Client: The target is the biotin carboxyl carrier protein subunit of acetyl-CoA carboxylase from Robertkochia marina: MPERYRARVNDKHEFSLSEDDLKGLDIVKTDDDTYHIIYNNQSVFLRVIKSDSSSGVYQMEMDGALFDITLEKPLDLFIKEMGFSVGKGALVDRVTAPMPGLLLDVYVEEGQEVEKDEPLLVLEAMKMENVILSPRKGVISGIMQEKGQTVDKGTELISFE

The starting nanobody is: QVQLQESGGGLVQAGGSLRLTCALSERVSNINPMGWFRQPPGKEREFVASLNWIDGRTHYTDSVKGRFTISRDNAENTLYLQMNSLKTEDTAVYYCAAYIRDPDDPNVLQLYWGQGTQVTVSS

Predicted structure:
């Protein structure tokens, strides 16, 4: 059974796609980041500028115009809601809220040494208590939110030295 | 690919009991909380109960306190919901949910849902 994907382009346009939609696509990769497409008897050249398959976020250029694309796989509805904006391959120096929620408790203080996976705080989302664990060993340099505050996804909670 | 499978739903008379089971399709060591939600006919999905996988604390919506018990087995592969003294208003599709940390990015929590199991309480 073909799975359905959802693409959002420039935060305005949504498309529901399946593998069957790909069968009629006349597309050839012409360079490491460039594709040639024949659509409605017209040649279209597409350049991929950014590609982050783990987050489903892409940026593409076509005819000098930029397109921001978010791709949702059937299972990505569960994953995308919990992603952090912390860059891959960079040293993790902060913890951000993975979803909107209520900060129920903070277990650590500025200057405290913590180990990887040590409980830092509790964030209530969807009535479920999420214990946010330290992503690394380190020393807490800042605690940006207080118990009882409501936070949005991406709000900085904890920073490391 | 982690999947959640609910079982144990069915038709039961008011005052009766059912035990729901939620099994993961593979072993997962990164569970944060797990819980049960339900969707009554014509209504939005609502919270029922949760279990904090790290410290074992449980939470219940007020309408089920004292009647429902959330628990897990010692192998930690399975979540249970024991439903006693069932009422007609407990009729709903029951869903299992889990937050699981991404093994490659510890700042990412992933929410997984089961397919749901129907519970019907007749008077």

Consultant: Every structure and binding change here is a computer prediction, with nothing measured.

Client: Numbering sequentially along each chain, what do L109→F and L111→M do in the nanobody's CDR3?

Consultant: The variant scores below the starting design, which remains the parent. Both positions stay hydrophobic, but neither design has a reliable placement on the target, so contacts cannot explain the drop.

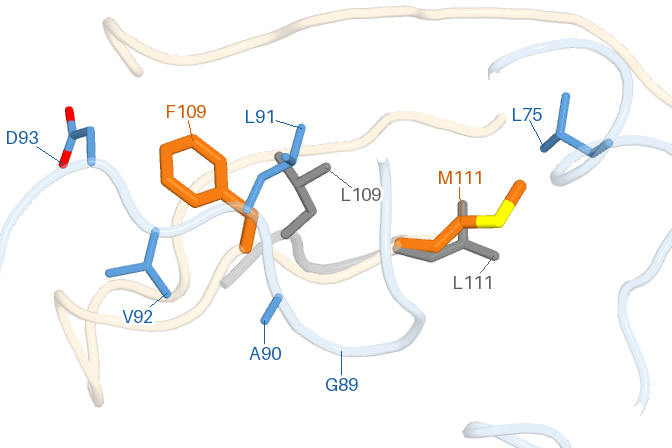
L109→F and L111→M near target L91, V92 and D93, with old side chains gray, new ones orange and target residues blue. Here and below, any dashes link polar atoms that lie close in one sampled model; the text goes by what most predictions agree on, which may be fewer bonds.

Client: What about Y99→T with N107→M, also in CDR3?

Consultant: Predicted affinity falls. The pair removes an aromatic ring and replaces an amide with a flexible hydrophobic chain, and the binding mode stays unresolved.

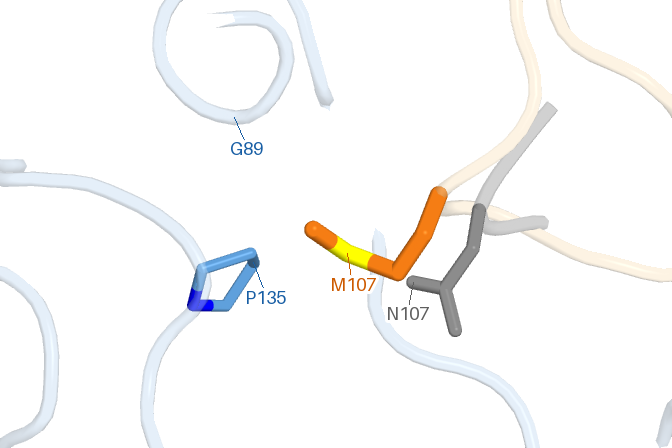
N107→M, with target G89 and P135.

Client: And N32→Y in CDR1 with R101→Y in CDR3?

Consultant: These are predicted to be deleterious. Tyrosines offer broad surfaces for packing, but there is still no dependable pose in which to judge them.

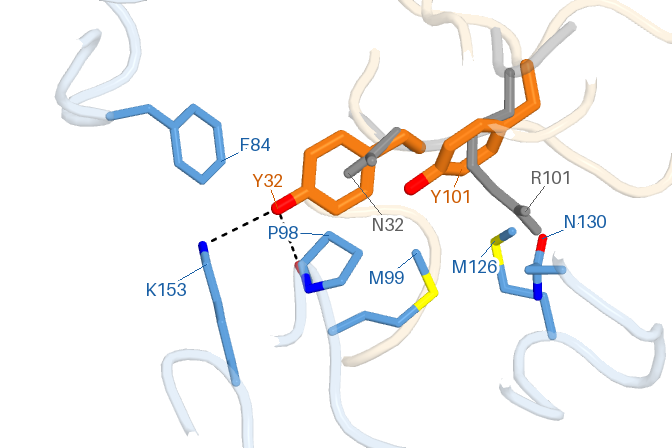
N32→Y and R101→Y, with target residues including P98, M99 and N130.

Client: How does N107→L fare alone?

Consultant: Predicted affinity rises sharply, and this becomes the parent. The nanobody now takes a defined position, with L107 against target V95 and P135. Leucine is close to asparagine in size but nonpolar, so it probably suits that hydrophobic patch better than an amide that needs hydrogen-bond partners.

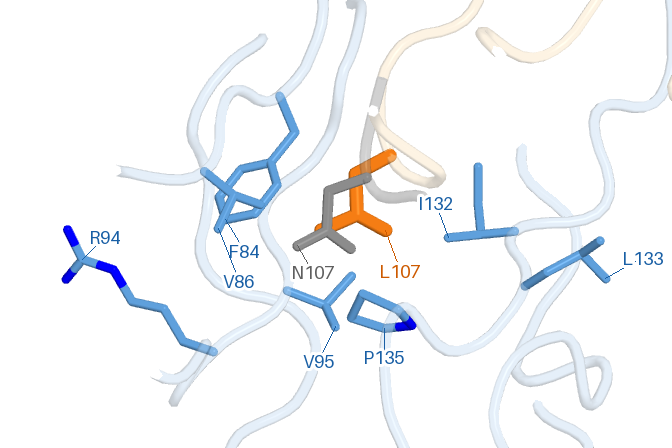
N107→L, with target residues including V95, I132 and P135.

Client: What follows from P33→L in CDR1 with L107→F?

Consultant: The variant scores far below the parent. P33 rests against target M128, E129 and N130, and L107 against V95 and P135, but with both enlarged the pose becomes uncertain. Crowding is plausible, though the pair does not reveal where.

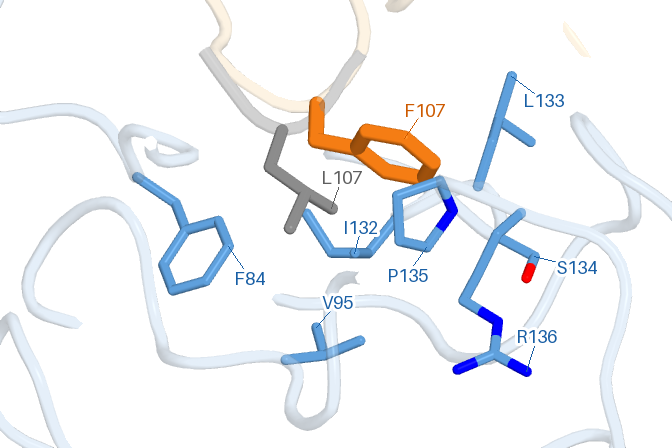
L107→F, with target residues including V95 and P135.

Client: How about R57→I in CDR2 and A98→V in CDR3?

Consultant: They are predicted to be very damaging, leaving no reliable pose. The parent's R57 forms a salt bridge with target E129 and a hydrogen bond to target Y107, and isoleucine can make neither. A98 only grazes target M128, although a bulkier valine could also contribute to the loss.

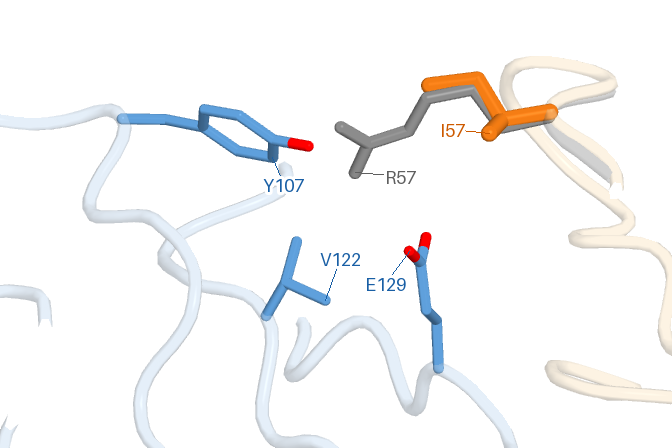
R57→I, with target Y107, V122 and E129.

Client: And R57→H together with Y99→F?

Consultant: The modelled interaction gets much weaker, and the placement is again uncertain. Histidine is shorter than arginine and mostly uncharged, a poor substitute opposite target E129. Phenylalanine keeps the ring that Y99 sets against target M99, M128 and N130, but lacks its hydroxyl. Either change could matter.

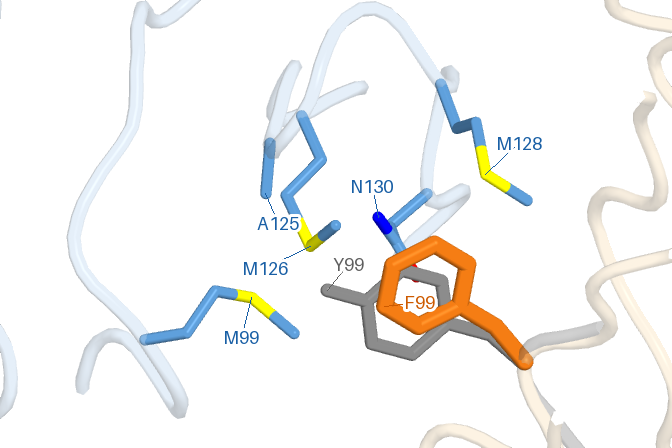
Y99→F, with target residues including M99, M128 and N130.

Client: What happens with D55→E in CDR2 and R101→P?

Consultant: Predicted affinity falls. D55 sits near the like charge of target E129, while R101 pairs with target D117 and lies against L133. Neither replacement keeps a consistent contact.

The nanobody shifts, bringing its I31 to target L133, its V108 to K153 and its L109 backbone into a hydrogen bond with that of P98. These gains apparently cannot offset losing the salt bridge, the hydrogen bonds from binder N32 and N52, and Y99's packing on target M99.

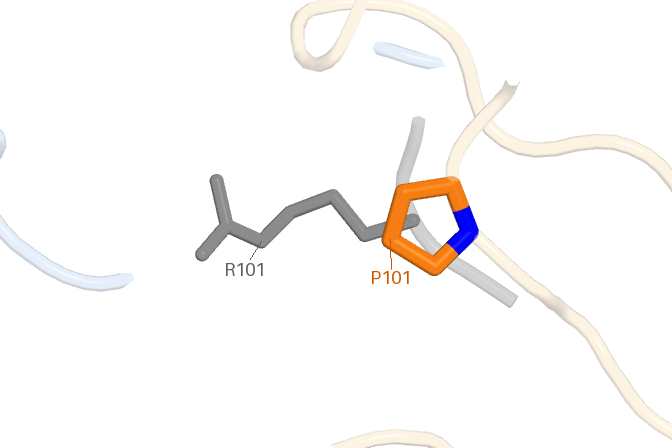
R101→P, with no target residue near enough to draw.

Client: What of S50→A in CDR2 with L109→M?

Consultant: This scores far below the parent, with no settled pose. S50 hydrogen-bonds to the backbone of target K127 and touches M128, and alanine lacks the hydroxyl for that bond. L109 fits against target P98, M99 and N130, where a more flexible methionine may sit less well. Their effects cannot be separated.

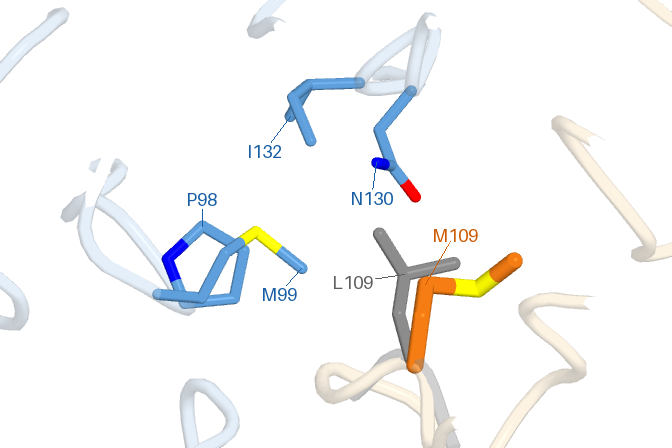
L109→M, with target P98, M99, N130 and I132.

Client: And D104→Y alone, in CDR3?

Consultant: It is predicted to be strongly deleterious on this parent, and the pose loses definition. D104 has no persistent contact with the target, so the contacts offer no explanation.

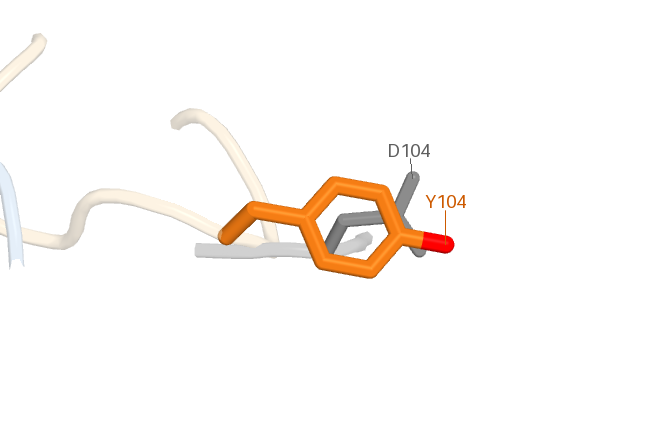
D104→Y, with no target residue near enough to draw.

Client: What do S29→T and P33→A do in CDR1?

Consultant: They are predicted to be advantageous, and both carry forward. Position 29 makes no lasting contact either way. A33 keeps target M128 but gives up proline's contacts with E129 and N130, while the pose shifts and binder N32 gains a hydrogen bond to N130. A smaller, less rigid residue may let the loop settle, but neither edit is tested alone.

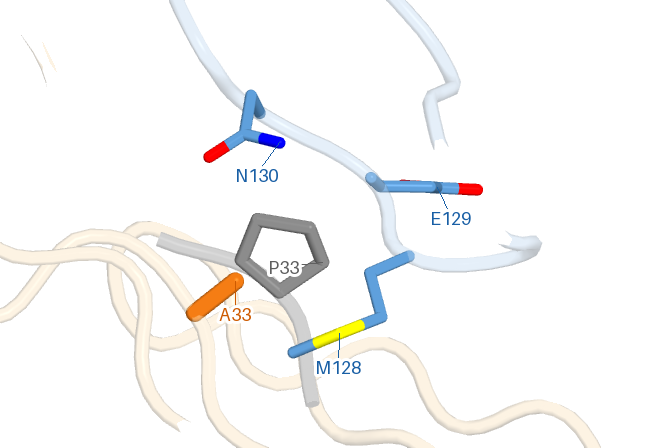
P33→A, with target M128, E129 and N130.

Client: How do Y99→N and Y112→V compare with that parent?

Consultant: Predicted affinity falls steeply, and no clear pose remains. Asparagine cannot cover target M99, M128 and N130 as the tyrosine ring does. Y112 has no stable target contact, making position 99 the likelier cause, though that is an inference.

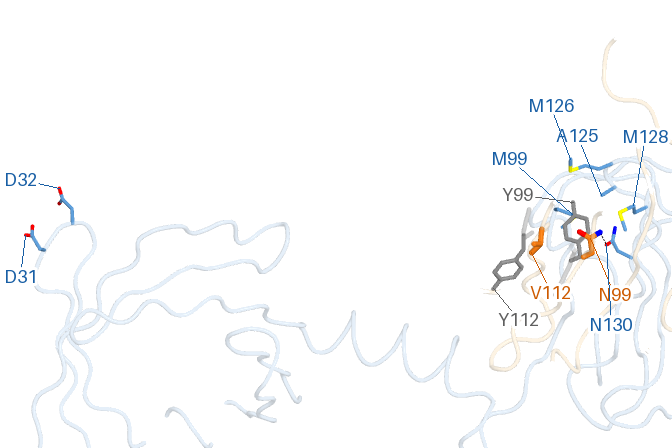
Y99→N and Y112→V, with target residues including M99, M128 and N130.

Client: What about I54→P in CDR2 with P106→S in CDR3?

Consultant: The modelled interaction gets far weaker, with an unresolved placement. I54 leans on target V131 and P106 on target P135. Both nonpolar contacts are at stake, and adding or removing a proline may also reshape either loop.

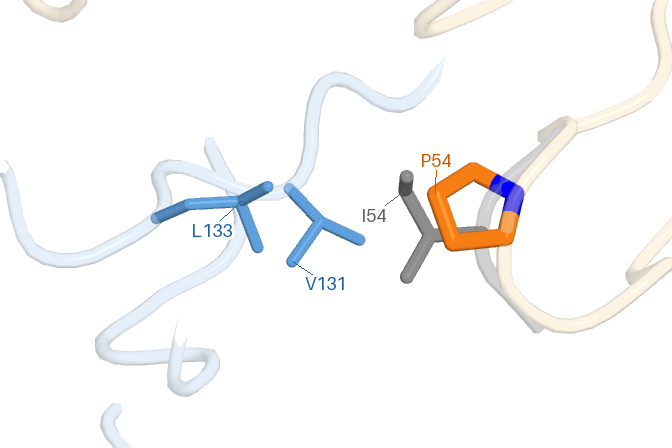
I54→P, with target V131 and L133.

Client: And L107→F, this time with Q110→N?

Consultant: The variant scores below the parent. F107 keeps target P135 but trades V95 for V92 and R94, while position 110 has no regular contact before or after. The ring may be too large to sit on V95 as leucine does, although both phenylalanine variants include another edit.

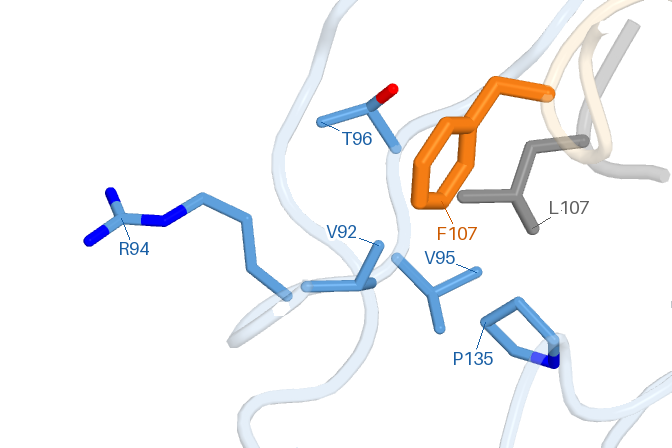
L107→F, with target residues including V92, R94, V95 and P135.

Client: What comes of N52→S in CDR2 with Y112→T?

Consultant: The pair is predicted to be damaging. N52 packs against target E129 and hydrogen-bonds to it, whereas the shorter serine only brushes E129 and V131. Binder A33 also loses target M128, though I54 gains L133. Position 112 stays without a firm contact, so the lost hydrogen bond is a plausible cause.

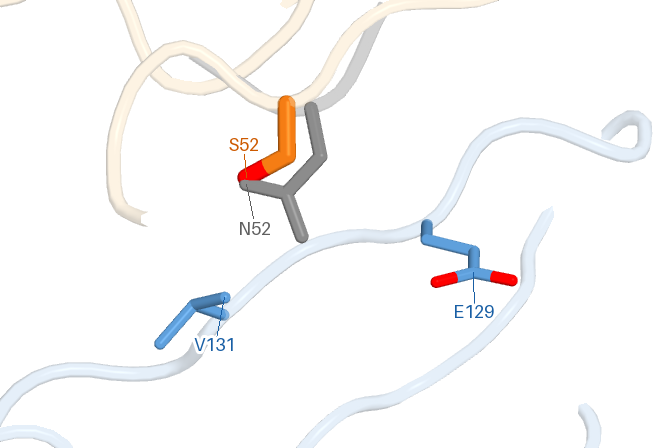
N52→S, with target E129 and V131.

Client: And D105→N in the nanobody's CDR3?

Consultant: It is predicted to be neutral, and the parent stays. Neither residue engages the target consistently, so this charge appears dispensable.

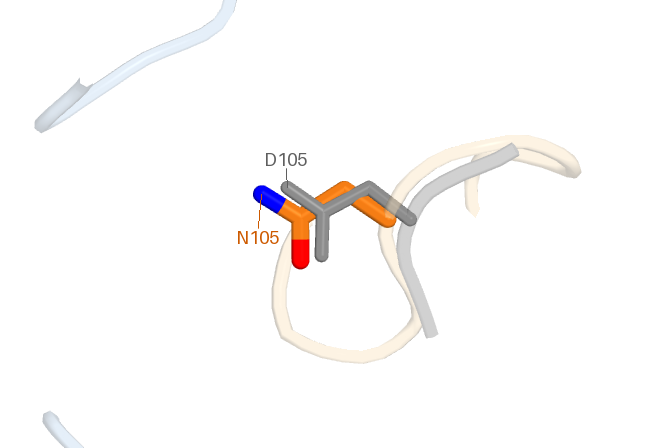
D105→N, with no target residue near enough to draw.

Client: What does D55→L do together with D104→Y?

Consultant: The modelled interaction gets stronger, and this becomes the parent. L55 removes a negative charge beside target E129 and packs against V131, while Y104 makes no sustained contact. Binder I54 gains target L133, N52's hydrogen bond moves to the E129 backbone, N32 exchanges its hydrogen bond to N130 for packing, and A33 loses M128.

Replacing repulsion with hydrophobic contact is an appealing explanation, especially as D104→Y alone scores poorly earlier. But that is on a different parent, and D55→L is never isolated.

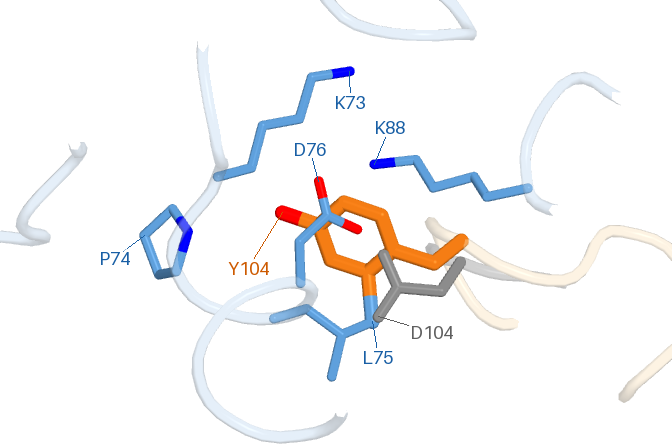
D104→Y, with target residues including K73, L75 and K88.

Client: How about M34→W in CDR1?

Consultant: It is predicted to be tolerated, scoring about level with the parent, and is not kept. Both side chains just skim target M128. Binder A33 regains M128 and forms a backbone hydrogen bond to N130, but S50 loses its bond to the K127 backbone, so the changes may cancel.

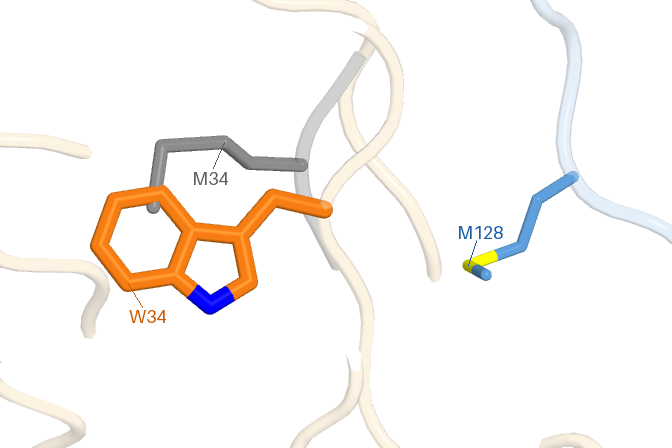
M34→W, with target M128.

Client: Which design comes out best overall?

Consultant: The one carrying S29→T, P33→A, D55→L, D104→Y and N107→L. It scores far above the start and has a confidently predicted interface. Its sequence is: QVQLQESGGGLVQAGGSLRLTCALSERVTNINAMGWFRQPPGKEREFVASLNWILGRTHYTDSVKGRFTISRDNAENTLYLQMNSLKTEDTAVYYCAAYIRDPYDPLVLQLYWGQGTQVTVSS

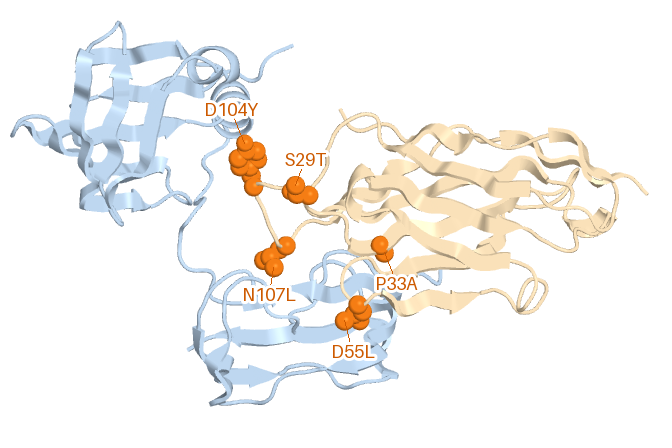
The final complex, with the target pale blue, the nanobody pale orange and side chains that differ from the start as orange spheres.

Client: So what does this target want from a binder?

Consultant: The predictions favor nonpolar cover over its exposed hydrophobic residues. The clearest case is leucine at binder position 107, against target V95 and P135, with P106 alongside. Binder Y99 spreads its ring over target M99, A125, M126, M128 and N130, and L109 covers P98, M99 and N130. Binder I54 and L55 meet target V131, with I54 also reaching L133. Binder L111 and the framework's F37 and W113 gather around target M126, while F47 lies against K127, though these framework positions are untested.

The favored polar residues have specific partners. Binder N32, S50 and N52 hydrogen-bond to the target backbone at V131, K127 and E129, respectively. Long, positive side chains suit the target's acids: binder R57 pairs with target D105 and E129, and R101 with D117.

The predictions argue against a negative charge at binder position 55, added bulk at 33, phenylalanine at 107, a smaller residue at 52 or 99, proline at 54, and replacing either arginine. Most of that evidence comes from paired edits, so it is less certain for any single position.